Tuning a nanobody to a carbohydrate binding domain-containing protein

Let's begin with the surface the binder covers. It belongs to a carbohydrate binding domain-containing protein from Paenibacillus polymyxa, and it is a patch of strands and neighbouring loops that mixes hydrophobic side chains, small polar ones and arginines. The structures and binding effects we discuss are all model predictions, so experiments might tell a different story.

Here is the target: MDCKRQHVTGQIFITRTTPHSGNQAVRISANPGHSVSLRQTISNLRRGRRYRVTFWVRNLISPFGGRLQISLGEQTYTIQLNSLPSSQYERVSRTFSISGNSGTVSRDLVFRVTAPDTFATILLDDVSISRLR

And here is our starting nanobody, 122 residues long: EVQLQASGGGLVQAGGSLRLSCAASGSIDDSYIMAWYRQSPGKERELVAKSFRGYTYYADSVKGRFTISNDAAKNTVDLQMNSLKPEDTAVYYCNAHRFTDRGGWADDYDVWGQGTQVTVSS

The two are predicted to dock like this:
Amino acid sequence: MDCKRQHVTGQIFITRTTPHSGNQAVRISANPGHSVSLRQTISNLRRGRRYRVTFWVRNLISPFGGRLQISLGEQTYTIQLNSLPSSQYERVSRTFSISGNSGTVSRDLVFRVTAPDTFATILLDDVSISRLR
Amino acid sequence: EVQLQASGGGLVQAGGSLRLSCAASGSIDDSYIMAWYRQSPGKERELVAKSFRGYTYYADSVKGRFTISNDAAKNTVDLQMNSLKPEDTAVYYCNAHRFTDRGGWADDYDVWGQGTQVTVSS
Repeated sequence: MDCKRQHVTGQIFITRTTPHSGNQAVRISANPGHSVSLRQTISNLRRGRRYRVTFWVRNLISPFGGRLQISLGEQTYTIQLNSLPSSQYERVSRTFSISGNSGTVSRDLVFRVTAPDTFATILLDDVSISRLR
Repeated sequence: EVQLQASGGGLVQAGGSLRLSCAASGSIDDSYIMAWYRQSPGKERELVAKSFRGYTYYADSVKGRFTISNDAAKNTVDLQMNSLKPEDTAVYYCNAHRFTDRGGWADDYDVWGQGTQVTVSS
């Protein structure tokens, strides 16, 4: 995970005490008026196939207008942070299509937290990606 | 480790006011997200208000009526509830989520207080 940009727009930390499973989760915090992204390149994606991204998320700070965006390549899903539970994790799944006919490609999987005018903070755990038939 | 105790619940008529207080056993500083939640019978616990580093956050259903505030002298986090409605009837819980930053690790944790009953009669 790339943490080089954490102090410009917010912070990303690994936390040991509030994971959904295992002993670690990722806390993504965006400062007011900014966005923070957690990015990972996914290789060997098959063109012409669909992929399911599943993750567990807990909303620690849910300001009005706060958003979580999940992208794989050029496709993006948006979740309003205030629709996510604060006291527990919720499992979320989204399906992404990889364009083209044959071969493989690398694409970035991105979790972007946006804080319009107050802090926005989430916990993220158990991120997985699987190919659909 | 901080312990939390909520108080100030009771019976009040619709349109009335009530002030809840969440006392902490240790110092509360800006490393804590302080929150009030509520739960009605048969429903999931829902967020009411949060306070973090001078910023406050409210559920839509309570905006303009409820105010969360810190009292450093008493080491409490209070919830002032005005213009109460029967729908506000619930057990209210306070919560603290501690942020830490120690050499690239965070030892975050949650603490929950015992609930205090608020009943709003019509």

Numbering runs sequentially along each chain, with no antibody scheme. In each round, a script makes substitutions in the best design so far, which we call the current lead.

We open with isoleucine in place of Ala106, in CDR3, the binder's third binding loop. The starting design cannot be placed reliably on the target, so we don't know what the alanine touches. Given this substitution, the variant is expected to fall short of the start in binding. Its placement is uncertain too, leaving no contacts to explain the loss.

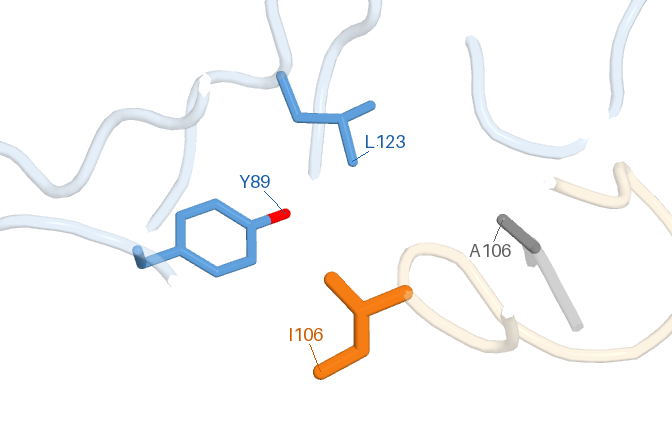
Isoleucine (orange) in place of Ala106 (gray), with target Tyr89 and Leu123 (blue) and the old binder laid onto the new pose. The close-ups each come from a single predicted structure, whose polar contacts are dashed; the discussion ignores those that don't recur across predictions.

Round two puts threonine in place of Ile33 in CDR1 and isoleucine in place of Tyr57 in CDR2, again with no known contacts. In silico, the pair should lower affinity. No dependable pose emerges, and we cannot say which substitution is responsible.

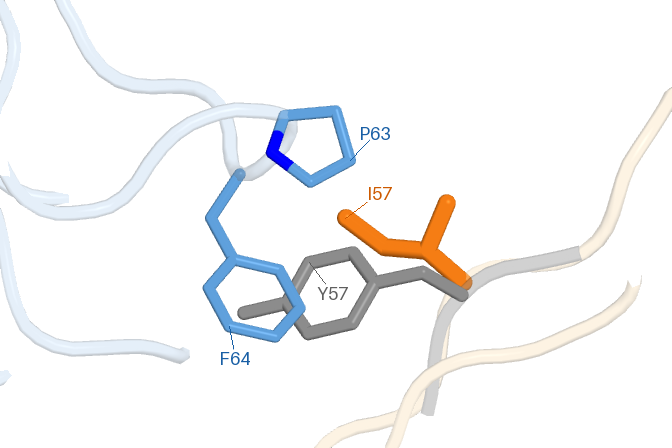
Isoleucine in place of Tyr57, with target Pro63 and Phe64 and the old binder laid onto the new pose.

Still working from the start, we try phenylalanine in place of Tyr57 and leucine in place of Ala106. This variant is predicted to be a weaker binder. Both substitutions add hydrophobic character, but the complex remains too uncertain to interpret.

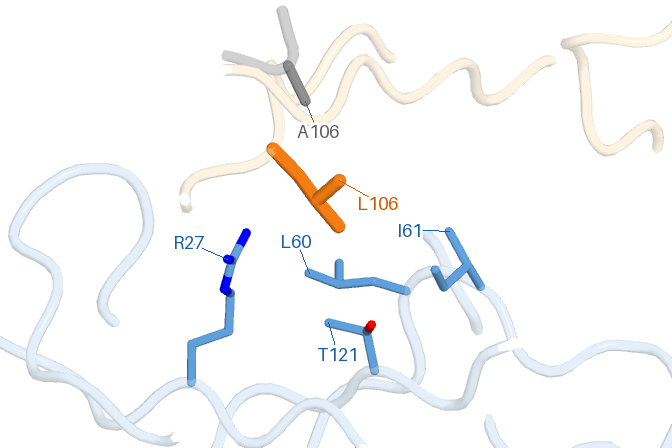
Leucine in place of Ala106, with target Arg27, Leu60, Ile61 and Thr121 and the old binder laid onto the new pose.

Next comes glutamate in place of Asp110, another CDR3 residue whose partners are unknown. The variant is expected to surpass the start, and it becomes the current lead. Now we have a credible pose, in which Glu110 forms a salt bridge with target Arg58. Glutamate carries the same charge on a side chain one carbon longer, so reach is the likely explanation.

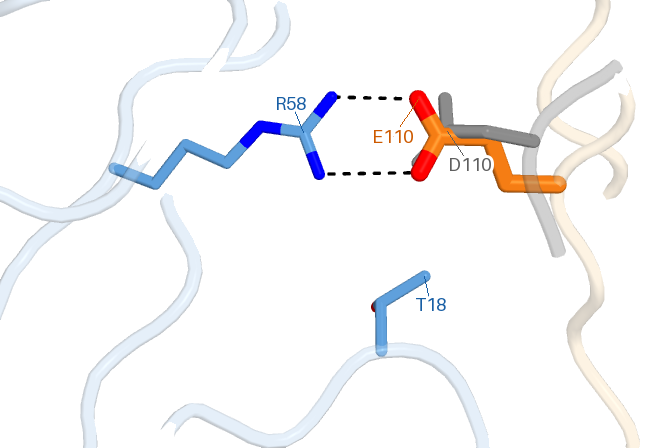
Glutamate in place of Asp110, with target Thr18 and Arg58.

Round five puts glutamate in place of Tyr109, which only grazes target Thr17, and aspartate in place of Glu110, the partner of target Arg58. By computation, affinity should fall sharply. The pose becomes unreliable again. That fits a need for the longer acid at 110, although losing the tyrosine may contribute.

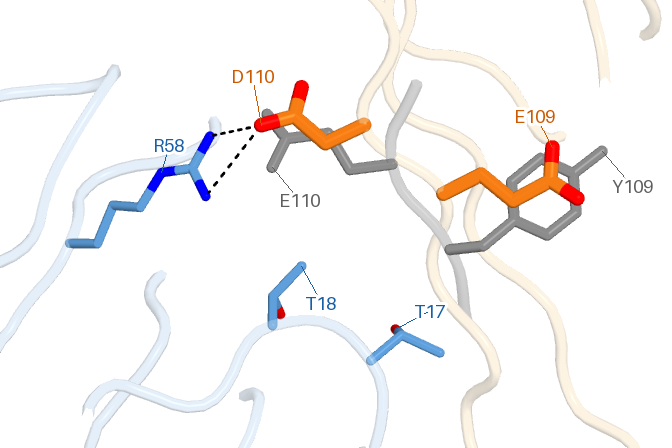
Glutamate in place of Tyr109 and aspartate in place of Glu110, with target Thr17, Thr18 and Arg58.

Now consider tyrosine in place of His97 and glutamate in place of Asp101, both in CDR3. The histidine rests against target Thr18 and Leu60, while the aspartate lies on target Phe13 and pairs with Arg27. This variant is modelled as a stronger binder, and both substitutions carry forward.

Tyr97 keeps the histidine's contacts, adds a hydrogen bond to Thr18 and reaches target Leu123. Glu101 keeps the aspartate's partners. Elsewhere, binder Asp107 gains a salt bridge with target Arg16, and binder Phe99 leaves Leu60. The new contacts suggest that the larger ring and its hydroxyl help, but neither substitution is tested alone.

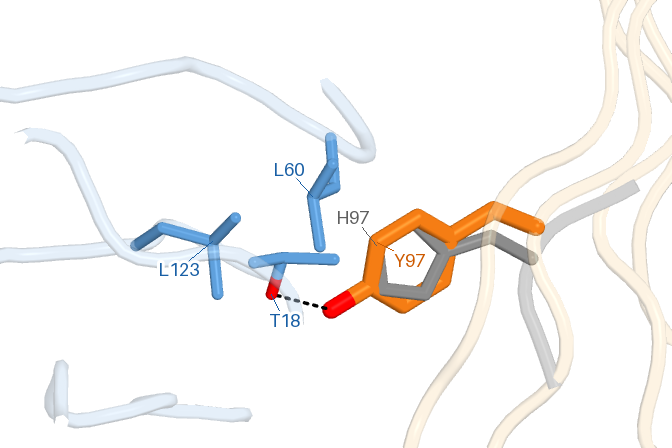
Tyrosine in place of His97, with target Thr18, Leu60 and Leu123.

Round seven brings arginine in place of Ala106 and tryptophan in place of Asp107. The alanine nestles against target Phe13 and Thr15, and its backbone hydrogen bonds to Thr15 and to the backbones of Ile14 and Arg16. The aspartate pairs with Arg16. Given these substitutions, the variant is expected to trail the current lead.

Arg106 merely brushes Phe13, without the backbone bonds, and Trp107 leans on Arg16 with no charge pairing. Binder Thr100 and Asp108 gain contacts, while Tyr97 and Glu101 lose some. The loop seems to shift along the target strand, though either substitution could cause the loss.

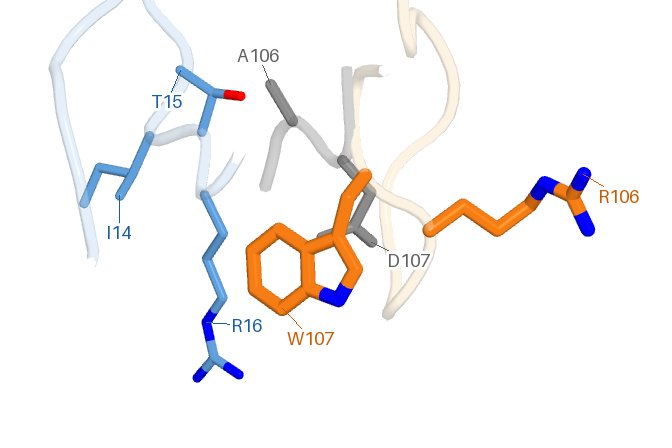
Arginine in place of Ala106 and tryptophan in place of Asp107, with target Ile14, Thr15 and Arg16 and the old binder laid onto the new pose.

What about glutamate in place of Asp107, that same partner of target Arg16? In silico, this should leave affinity about where it is, so the current lead stays. Glu107 keeps the salt bridge and also lies against the arginine, and binder Ile33 meets target Leu60. Apparently aspartate already reaches far enough here.

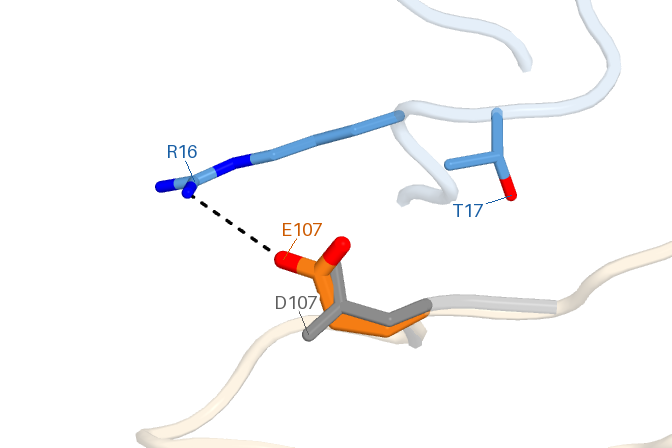
Glutamate in place of Asp107, with target Arg16 and Thr17.

Then we put tyrosine in place of Asp107, offering target Arg16 a neutral partner. Predicted binding is essentially no different, and we keep the aspartate. The tyrosine hydrogen bonds to the arginine and packs against it, which plausibly makes up for the missing salt bridge.

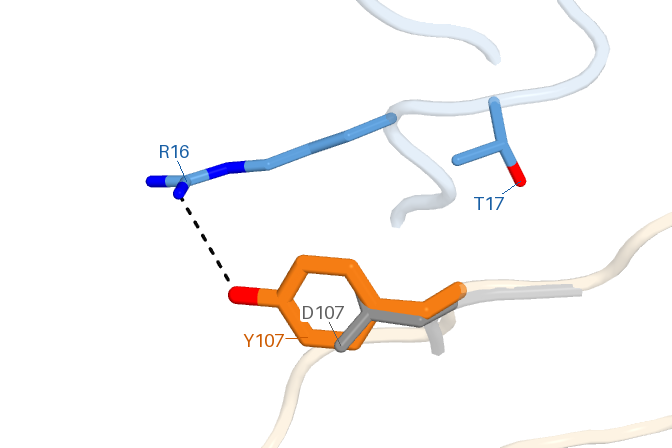
Tyrosine in place of Asp107, with target Arg16 and Thr17.

Round ten moves one position along, with proline in place of Asp108. This aspartate forms a salt bridge with target Arg27, and its backbone hydrogen bonds to target Thr17. The variant is expected to fall far short of the current lead, and it can no longer be placed with confidence. Proline has no charge, lacks the amide hydrogen and restricts the backbone, and any of these could unseat the loop.

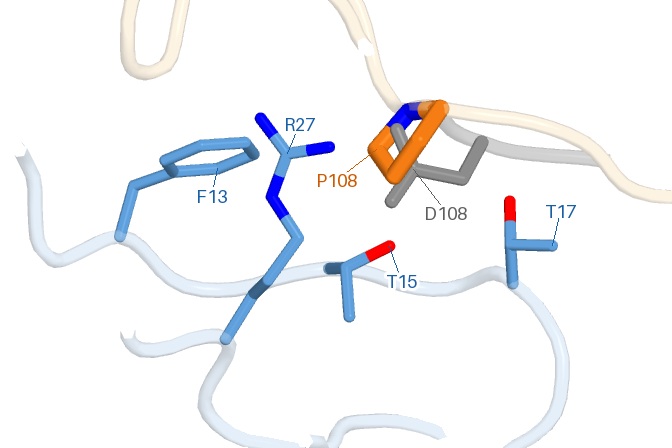
Proline in place of Asp108, with target Phe13, Thr15, Thr17 and Arg27.

Next are tyrosine in place of Phe52 and valine in place of Glu101. The phenylalanine, in CDR2, sits against target Ile61 and Phe119, and the glutamate touches target Phe13 and pairs with Arg27. By computation, affinity should drop a long way. There is no trustworthy pose to inspect. Valine cannot form the salt bridge, and a hydroxyl may sit poorly among hydrophobic neighbours, but we cannot separate those possibilities.

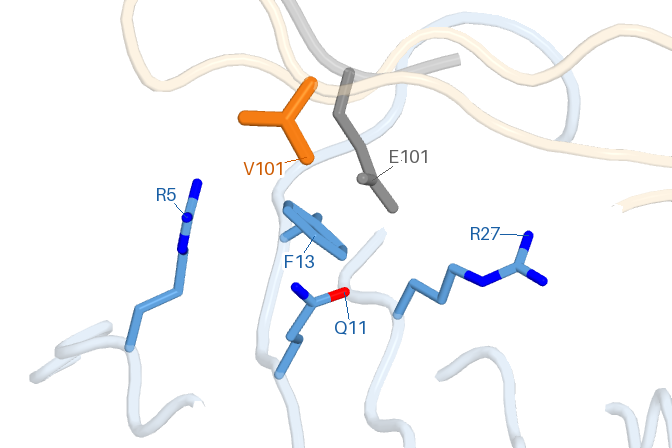
Valine in place of Glu101, with target Arg5, Gln11, Phe13 and Arg27.

Round twelve puts leucine in place of Arg53, a CDR2 residue lying against target Phe119. The leucine variant is predicted to be a weaker binder. It still touches Phe119, but binder Tyr57 loses its hydrogen bond to that residue's backbone, and new packing by Tyr57 and Asp108 does not rescue the design. Perhaps arginine helps position CDR2, though the contacts leave the reason open.

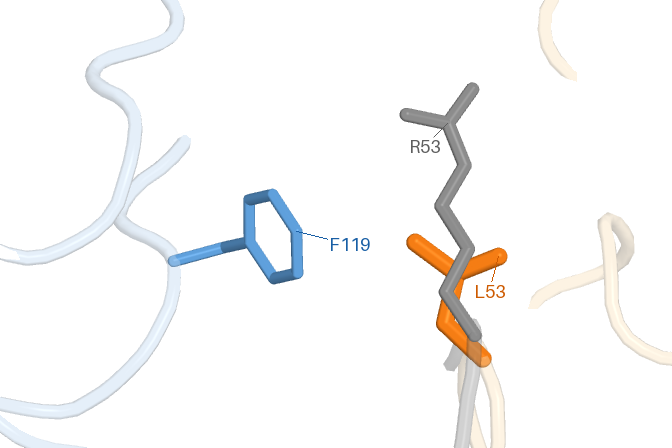
Leucine in place of Arg53, with target Phe119.

Back in CDR3, we try phenylalanine in place of Ala106, which is bonded along the target's backbone and tucked against its Phe13 and Thr15. The variant is expected to roughly equal the current lead, and it is not kept.

Phe106 hardly reaches Phe13, its backbone bonds disappear, and binder Tyr97 loses target Thr18 and Leu123. Meanwhile, binder Thr100 settles on Phe13 and hydrogen bonds through its backbone to target Gln11 and Arg27. The loop may have found a compensating arrangement, so lost contacts need not mean lower predicted affinity.

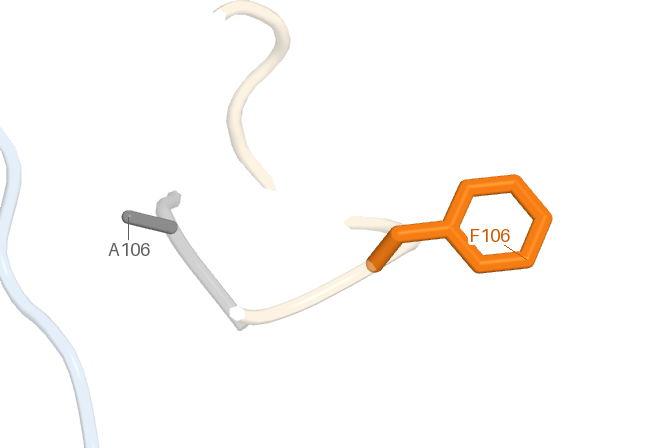
Phenylalanine in place of Ala106, with the old binder laid onto the new pose and no target residue close enough to draw.

Round fourteen puts glycine in place of Tyr57. The tyrosine contacts target Ile61, Pro63 and Thr118, and hydrogen bonds to the backbone of Phe119. In silico, this should raise affinity, and the variant becomes the current lead.

Gly57 only skims target Pro63 and Phe64, and the gains lie elsewhere. Binder Ile33 meets target Leu60, and in the binder's framework, Tyr37 hydrogen bonds to target Ser86 and Leu47 rests on target Ser62. Removing the ring probably lets this face of the nanobody settle closer. Even a well-connected side chain may be in the way.

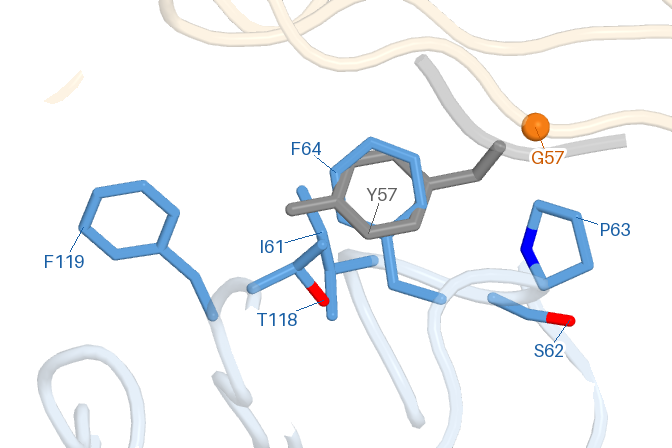
Glycine in place of Tyr57, with target Ile61, Ser62, Pro63, Phe64, Thr118 and Phe119.

Now we take leucine in place of Phe99 and leucine in place of Gly104, both in CDR3. The phenylalanine touches target Arg27 and Thr121, while the glycine makes only glancing contact with target Phe13 and Ile14. This variant is modelled as a stronger binder, and we keep both leucines.

Leu99 holds on to Arg27 but not Thr121, and Leu104 makes a backbone-to-backbone hydrogen bond with Ile14. Binder Asp108 gains packing against Arg27, while Ala106 loses its backbone bond to target Arg16. The loop may now fit the strand better, but we can credit only the pair.

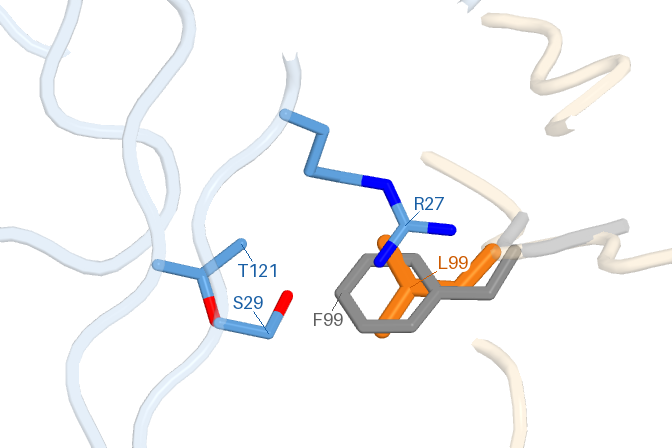
Leucine in place of Phe99, with target Arg27, Ser29 and Thr121.

Round sixteen has tryptophan in place of Gly57 and serine in place of Gly103. Both glycines touch the target lightly, the first at Pro63 and Phe64, the second at Gln11 and Phe13. Given these substitutions, binding is expected to fall far below that of the current lead.

Trp57 presses on Pro63 and Phe64, but the binder's Leu47, Lys50 and Phe52 lose their respective contacts with target Ser62, Ser86 and Phe64. Ser103 just brushes Phe13. This agrees with bulk at 57 holding the surfaces apart, although the serine could also disturb CDR3.

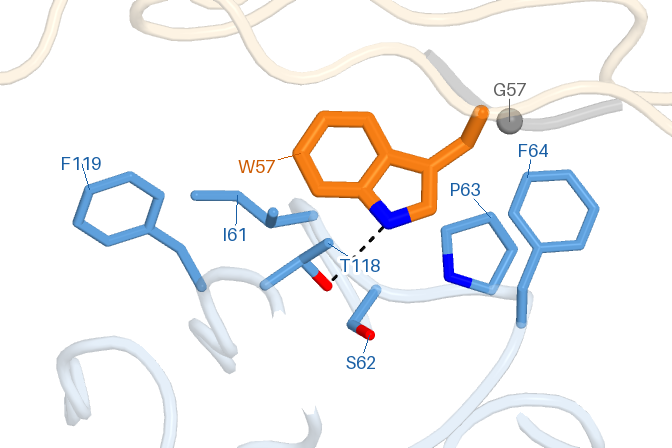
Tryptophan in place of Gly57, with target Ile61, Ser62, Pro63, Phe64, Thr118 and Phe119.

Next is asparagine in place of Tyr55, a CDR2 residue that lies against target Phe64, Thr118 and Phe119. By computation, affinity should hardly change, and the tyrosine stays. Asn55 retains Phe64 and Thr118, suggesting that the contact with Phe119 is dispensable from this position.

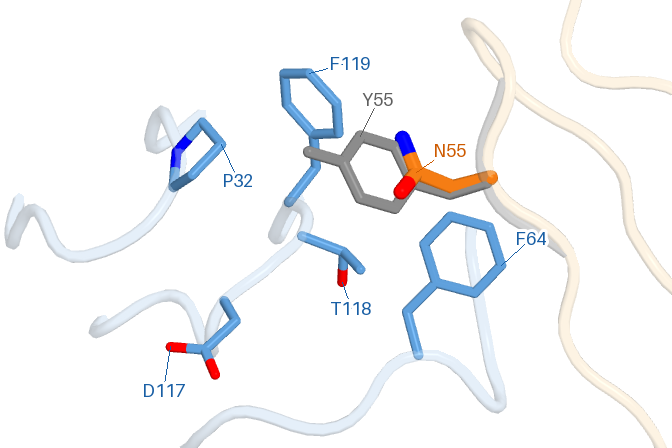
Asparagine in place of Tyr55, with target Phe64, Thr118 and Phe119 among the residues drawn.

Round eighteen combines glycine in place of Tyr55 with threonine in place of Ala106. The tyrosine covers the patch we just met, and the alanine sits on target Phe13 and Thr15, bonded to the backbone of Ile14. This variant is predicted to be a weaker binder.

Gly55 keeps only a faint touch on Phe64. Thr106 retains Phe13 and bonds to the backbones of target Ile14 and Arg16, but loses Thr15, and binder Glu101 loses its salt bridge with target Arg27. Reduced packing in CDR2, a shifted CDR3, or both could account for the result.

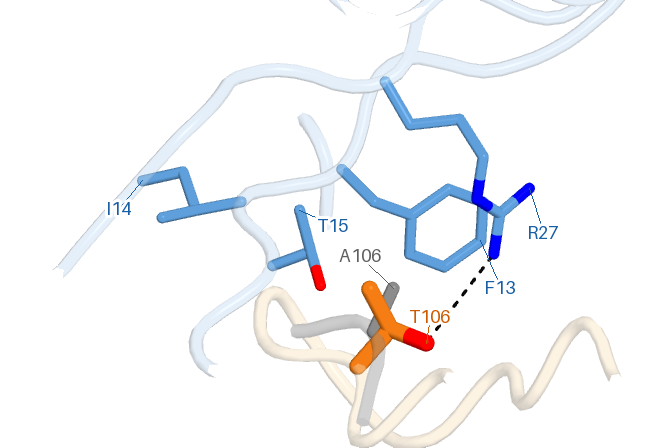
Threonine in place of Ala106, with target Phe13, Ile14, Thr15 and Arg27.

Our best design, then, comes from round fifteen and carries Gly57, Tyr97, Leu99, Glu101, Leu104 and Glu110. It is predicted to bind far better than the start, with a confidently modelled interface.

Here is its sequence: EVQLQASGGGLVQAGGSLRLSCAASGSIDDSYIMAWYRQSPGKERELVAKSFRGYTGYADSVKGRFTISNDAAKNTVDLQMNSLKPEDTAVYYCNAYRLTERGLWADDYEVWGQGTQVTVSS

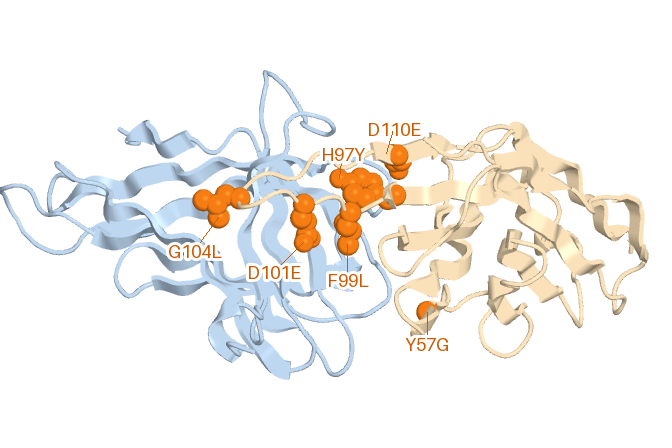
The whole final complex, with the target pale blue, the binder pale orange and the side chains that differ from the start as orange spheres.

So what does this target want? The predictions favor an acidic CDR3 facing its arginines: binder Glu110 at Arg58, Glu101 and Asp108 at Arg27, and Asp107 at Arg16. Length appears to matter at 110, whereas 107 accepts glutamate or tyrosine. The favored design also runs the backbone of Leu104 and Ala106 along target Ile14, sets Tyr97 against target Thr18 and Leu60, and rests Leu99 on Arg27.

In CDR2, the predictions favor Phe52 and Arg53 against target Phe119, a side chain such as tyrosine or asparagine at 55, and glycine at 57, which seems to let the framework engage. They argue against proline at 108 and leucine at 53 and, less certainly because those substitutions come in pairs, against tryptophan at 57 or losing the acid at 101. At 106, no variant with a larger residue improves predicted binding, so alanine remains the choice.